# Designing a minibinder for the putative carboxypeptidase YodJ

The target is the putative carboxypeptidase YodJ from an uncultured Paraclostridium species.

Target sequence: MKFLSDTSEESRQMDEKAARALEELFQGAKKENITLLGSSAYRSYRSQVKVLNDEISSKGVNYANKYVAKPGKSEHQSGLSIDVTNESRCFDKTSLEAKWLANNAYRFGFILRYPEGKENITGYNYEPWHIRYVGKDAAKDIYERNITLEEYLNHMV

Starting minibinder: SERELALRELRLQYDFERARERAFDILTSDDPDAARRYAEIAVELERIVDAAPRVPSDTLPEQVSFGLELLAGAPPSPAVERFRRRAREYLASQ

Every structure and binding outcome here is a computer prediction, and none comes from a laboratory measurement.

## Along the binder's first helix

What do the mutations Arg3His and Leu10Phe do together? Predicted affinity is far lower, and the starting design remains the parent on which the next round builds. In the parent, Arg3 lies against the target's Asp137 and forms a salt bridge with Asp141, while Leu10 nestles among the target's Val134, Leu149, Tyr152 and Leu153. The variant cannot be placed reliably on the target. A shorter, mostly neutral histidine may lose the charge pairing, or phenylalanine may crowd the hydrophobic patch.

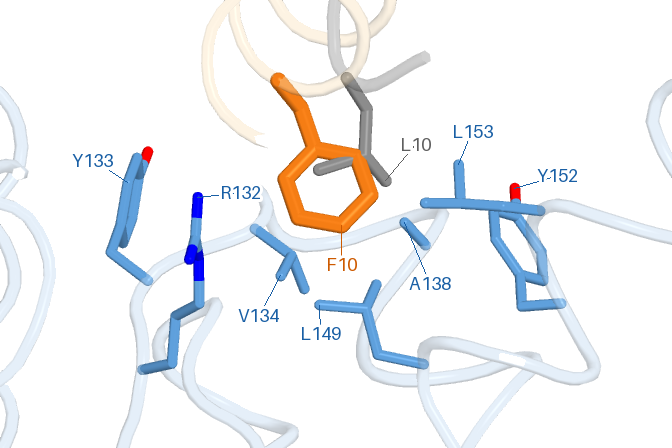
Leu10Phe near the target's Val134, Leu149, Tyr152 and Leu153, with the old side chain gray, the new one orange and target residues blue. The close-ups each come from a single predicted structure, whose polar contacts are dashed; only those that persist from model to model count as bonds in the text.

How does the binder fare with Tyr14Phe and Asp15Val? It ranks worse, so both are dropped. Phe14 keeps the tyrosine's contacts with the target's Leu149, Glu150 and Leu153 but loses His155, and Val15 gives up a faint touch on the same histidine. In helix 3, binder Leu70 gains the target's Tyr45, while Thr59 leaves the target's Asp15 and Leu80. The missing hydroxyl may matter, though the losses are too scattered to be sure.

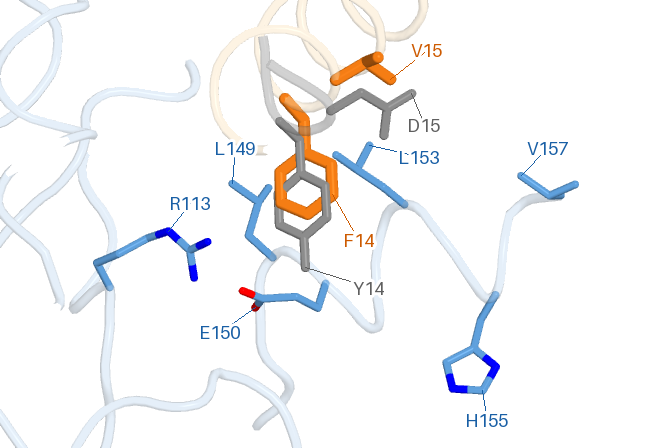
Tyr14Phe and Asp15Val, with the target's Leu149, Glu150, Leu153 and His155.

What follows from Glu17Leu with the loop mutation Asp58Asn? Predicted binding is reduced, and the parent stays. Binder Glu17 sits near the like-charged Glu75 of the target but also forms a salt bridge with Arg132. Leucine rests against Glu75 and forfeits that bridge, which may cost more than removing the repulsion gains. Position 58 only grazes the target's Asp15 in either form.

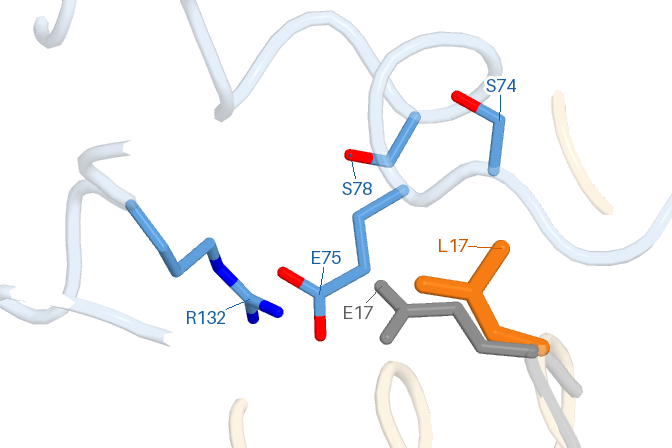
Glu17Leu beside the target's Glu75 and Arg132.

Where do Arg11Phe and, in helix 3, Glu69Gln leave the design? It is far inferior by the score and is set aside. Arg11 hydrogen-bonds to the target's His155 and the backbone of Leu153. Phenylalanine still leans on Leu153 but has no donor for either bond. Neutral Gln69 also loses the salt bridge to the target's Arg46, so either polar loss could contribute.

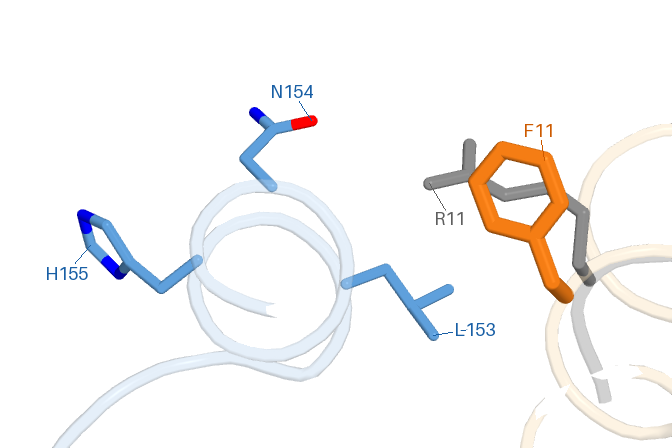
Arg11Phe next to the target's Leu153, Asn154 and His155.

## Around the rim of the interface

What is the effect of Leu27Gln in helix 1 with Ser65Tyr in helix 3? Predicted binding is essentially unchanged, and the parent is retained. Leu27 merely brushes the target's Asn53, Ile56 and Asn65, and neither new side chain settles against the target. Binder Arg3 loses its bridge to the target's Asp141, which suggests that this particular pairing is dispensable.

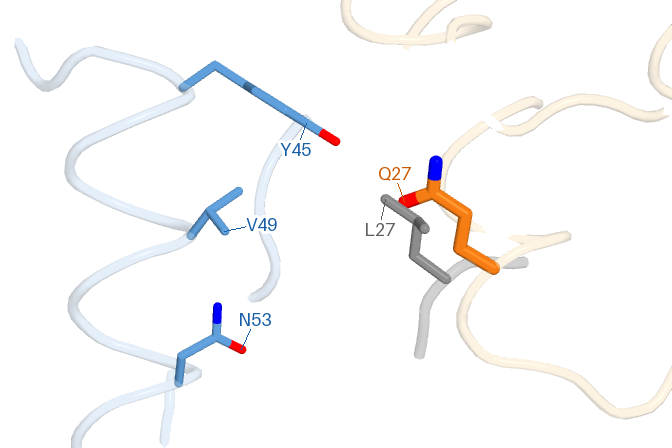
Leu27Gln with the target's Tyr45, Val49 and Asn53.

And what about Arg54Gly in a loop with Arg85Glu in helix 4? This variant ranks better and becomes the parent. Neither position has a lasting contact with the target before or after, so contacts do not explain the gain. Loop flexibility or the more negative overall charge might play a part.

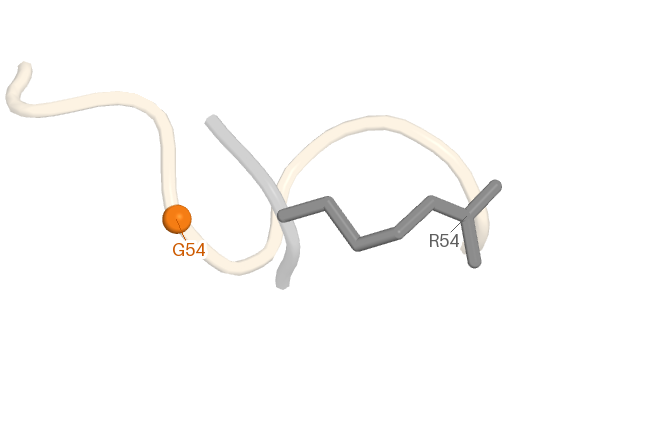
Arg54Gly, with no target residue near enough to draw.

## Helix 1 and the loop at position 58

How do Leu10Ile and Asp58Arg compare with this parent? Predicted affinity is lower, and neither is kept. Ile10 still reaches the target's Val134 and Leu153 but misses Leu149 and Tyr152, perhaps because branching close to the backbone fits the patch less well. Arg58 replaces an acid near the target's Asp15 and Glu16 and forms a salt bridge with Glu16. Binder Tyr14 also gains a hydrogen bond to the target's Glu150, yet these additions do not carry the pair.

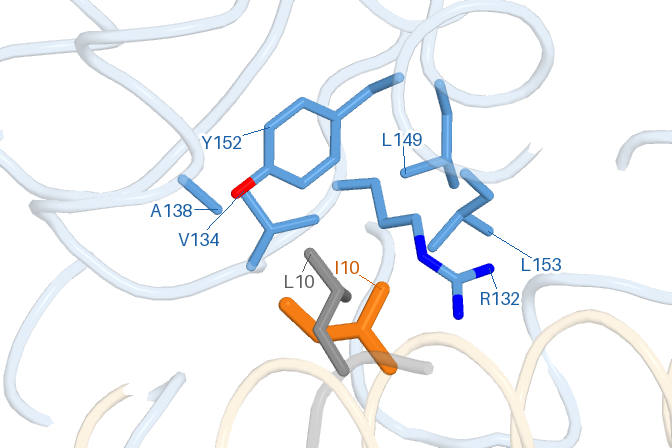
Leu10Ile among the target's Val134, Leu149, Tyr152 and Leu153.

What happens with Arg11Leu and Asp25Asn, both in helix 1? The design ranks far worse and is discarded, with no dependable bound arrangement to inspect. Leucine cannot donate Arg11's hydrogen bond to the backbone of the target's Leu153, and asparagine lacks the charge that pairs Asp25 with the target's Lys73. Losing anchors on two separate stretches of the helix is a plausible cause.

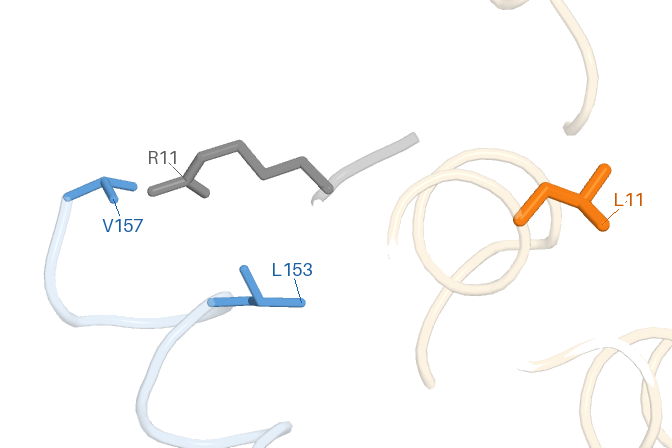
Arg11Leu, overlaid on the parent's pose, near the target's Leu153 and Val157.

What comes of Phe24Tyr with its neighbor Asp25Glu? The ranking is about level, so the parent stands. Glu25 preserves the salt bridge to the target's Lys73, suggesting that either acid can serve. Tyr24 keeps the target's Pro71 and Gly72 but loses Tyr45 and Lys70, while binder Glu17 picks up the target's Ser78.

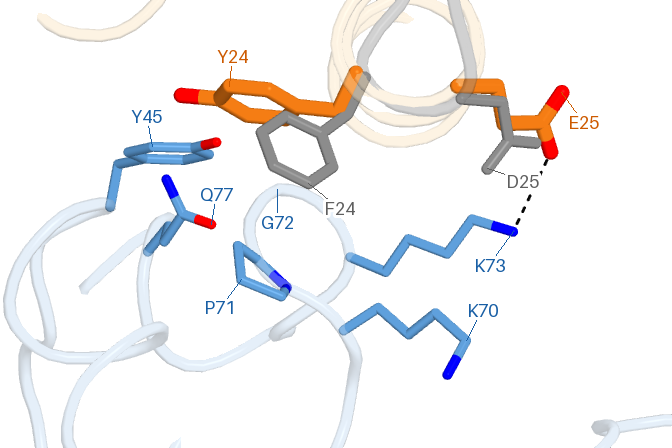
Phe24Tyr and Asp25Glu beside the target's Tyr45 and its loop from Lys70 to Lys73.

## Helix 3, the preceding loop and helix 1

What does Val64Ala do alone in helix 3? Predicted binding is improved, and this becomes the parent. Neither side chain engages the target, and binder Phe66 actually loses contact with the target's Tyr45, so the interface offers no explanation. Alanine favors helices more than valine does, which might steady this part of the binder.

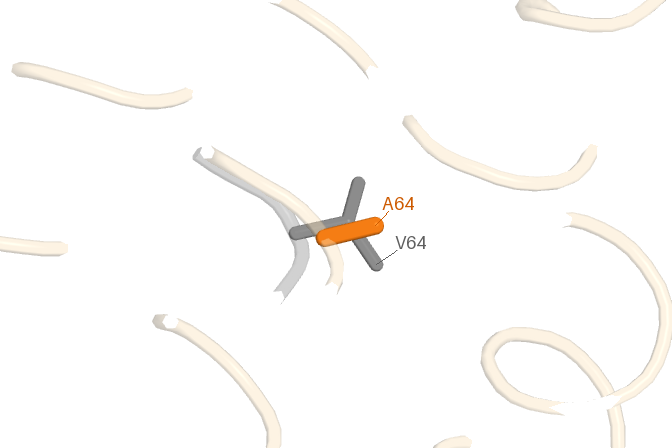
Val64Ala, with no target residue within drawing range.

How does Arg20Lys in helix 1 fare alongside Asp58Tyr? The pair is inferior by the score and is not adopted. Arg20 hydrogen-bonds to the backbone of the target's Gly72 and Ser74. Lysine keeps the charge but makes neither bond, only skimming Gln77 and Ser78, while Tyr58 hardly reaches the target's Asp15. Elsewhere, binder Arg3 slips off the target's Asp137, and binder Tyr14, Thr28 and Glu62 gain contacts with the target's Glu150, Lys70 and Arg46, respectively.

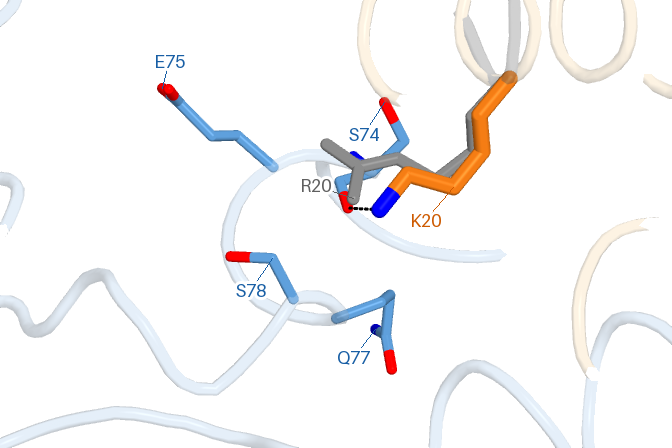
Arg20Lys near the target's Ser74, Glu75, Gln77 and Ser78, with the parent overlaid on the variant's pose.

What does Asp58Tyr do by itself? Predicted affinity is lower, and Asp58 stays. Tyrosine removes the apparent repulsion from the target's Asp15 and Glu16, leaving just a glancing contact with Asp15, so contacts do not account for the drop. Aspartate may instead help shape the loop leading into helix 3, which would fit the asparagine and arginine rounds too. The previous round's loss therefore cannot be pinned on Lys20.

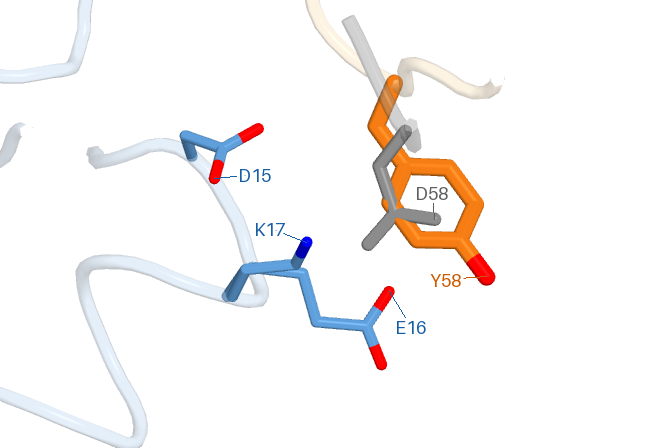
Asp58Tyr near the target's Asp15, Glu16 and Lys17.

## The face of helix 1

What results from Leu10Tyr with the loop mutation Pro56Arg? Predicted binding is greatly reduced, and the parent is kept. The variant has no trustworthy placement on the target. As with phenylalanine, a large ring may not fit where Leu10 meets the target's Val134, Leu149, Tyr152 and Leu153. Pro56 makes no regular target contact, but replacing it could loosen the loop.

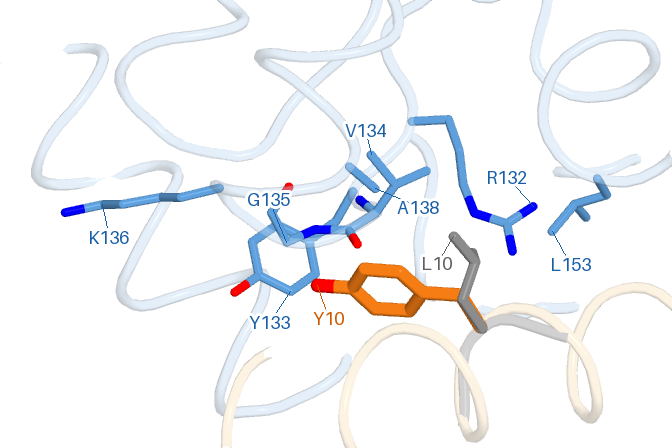
Leu10Tyr, overlaid on the parent's pose, near the target's Val134, Ala138 and Leu153.

How does the design respond to Arg3Phe and Glu9Leu? It ranks worse, so neither carries forward. Arg3 loses its salt bridges to the target's Asp137 and Asp141, and Glu9 loses its bridge to the target's Lys17. The hydrophobic replacements offer little in return, probably because these sites are charged. Binder Arg20, Leu27 and Thr28 gain contacts, but Arg20 loses its bond to the target's Gly72, and Thr59 leaves the target's Asp15 and Leu80.

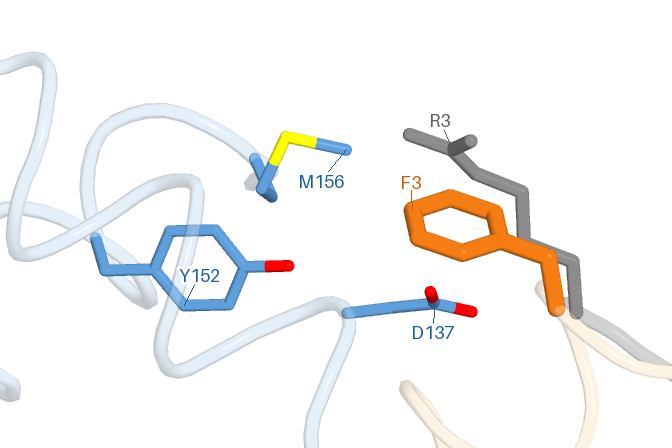
Arg3Phe near the target's Asp137, Tyr152 and Met156, with the parent overlaid on the variant's pose.

What do Arg11Glu and Glu17Pro bring? Predicted affinity is far lower, no credible complex emerges, and the parent is unchanged. Glutamate cannot replace arginine as a donor to the backbone of the target's Leu153. Proline removes the charge that pairs with the target's Arg132 and may also kink helix 1, so either mutation could be responsible.

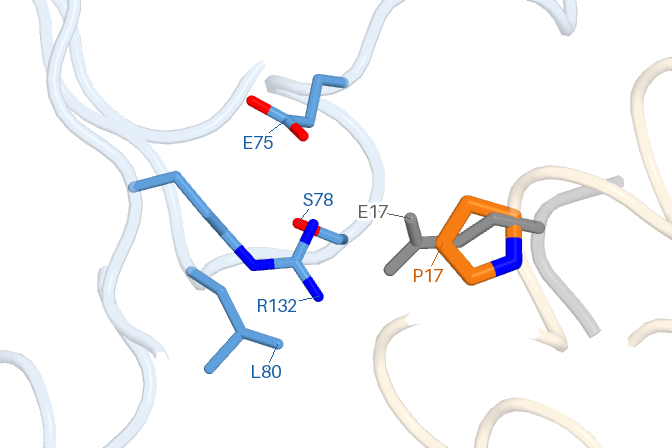
Glu17Pro, overlaid on the parent's pose, near the target's Glu75, Ser78, Leu80 and Arg132.

What happens when Arg8Leu accompanies Phe24Tyr? The variant is superior by the score, and both mutations are kept. Position 8 stays clear of the target. Tyr24 retains the target's Pro71 and Gly72, gives up Tyr45 and adds Lys70 and Lys73, while binder Arg20 and Phe66 both gain the target's Gln77. Broader coverage of that loop may help, but Tyr24 brought no gain alongside Glu25 in an earlier parent, so it cannot take sole credit.

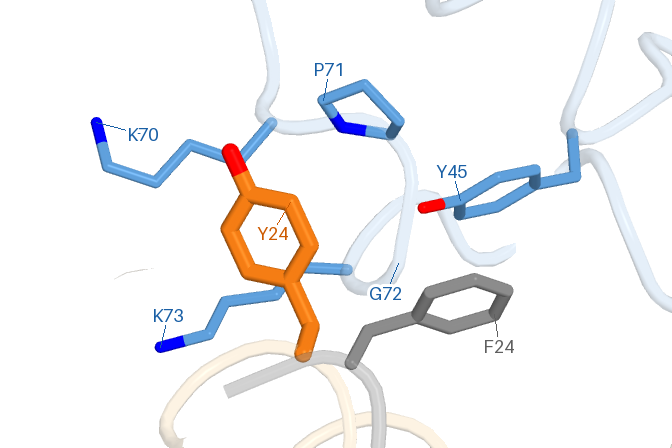
Phe24Tyr with the target's Tyr45, Lys70, Pro71, Gly72 and Lys73.

## The interface as a whole

This last variant is the best overall. It carries Arg8Leu, Phe24Tyr, Arg54Gly, Val64Ala and Arg85Glu, ranks far better than the starting design and has a confidently predicted interface.

Final minibinder: SERELALLELRLQYDFERARERAYDILTSDDPDAARRYAEIAVELERIVDAAPGVPSDTLPEQASFGLELLAGAPPSPAVERFRERAREYLASQ

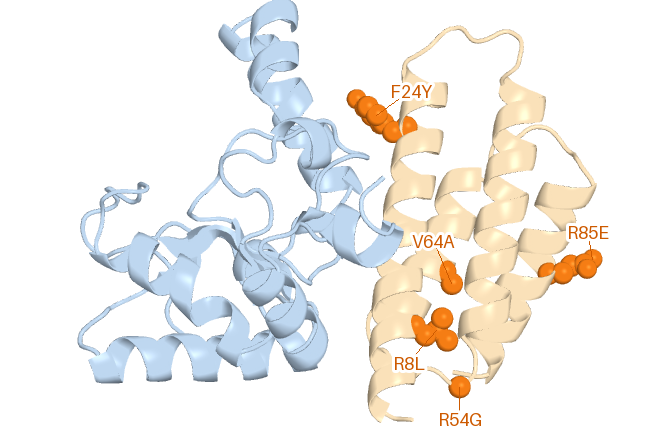
The final complex, with the target pale blue, the binder pale orange and side chains that differ from the start as orange spheres.

The predictions favor a long helix with a hydrophobic center and polar anchors, though paired mutations leave most individual contributions uncertain. Binder Leu7, Leu10 and Tyr14 cover the target's patch of Val134, Leu149, Tyr152 and Leu153. Position 10 appears to want leucine, and position 24 an aromatic ring against the target's loop from Lys70 to Lys73. From helix 3, Thr59 meets the target's Asp15 and Leu80, and Phe66 meets Tyr45 and Gln77.

Around these, the favored binder has arginines at 11 and 20 to hydrogen-bond to the target's backbone, and Arg3 to pair with the target's Asp137. Acids at 9, 17 and 25 complement the target's Lys17, Arg132 and Lys73.

The predictions argue against rings at 10, proline within helix 1, trading charged anchors for hydrophobic side chains, and replacing Asp58 simply because it lies near other acids. Four of the five retained mutations make no steady contact with the target, so positions outside the interface also deserve attention.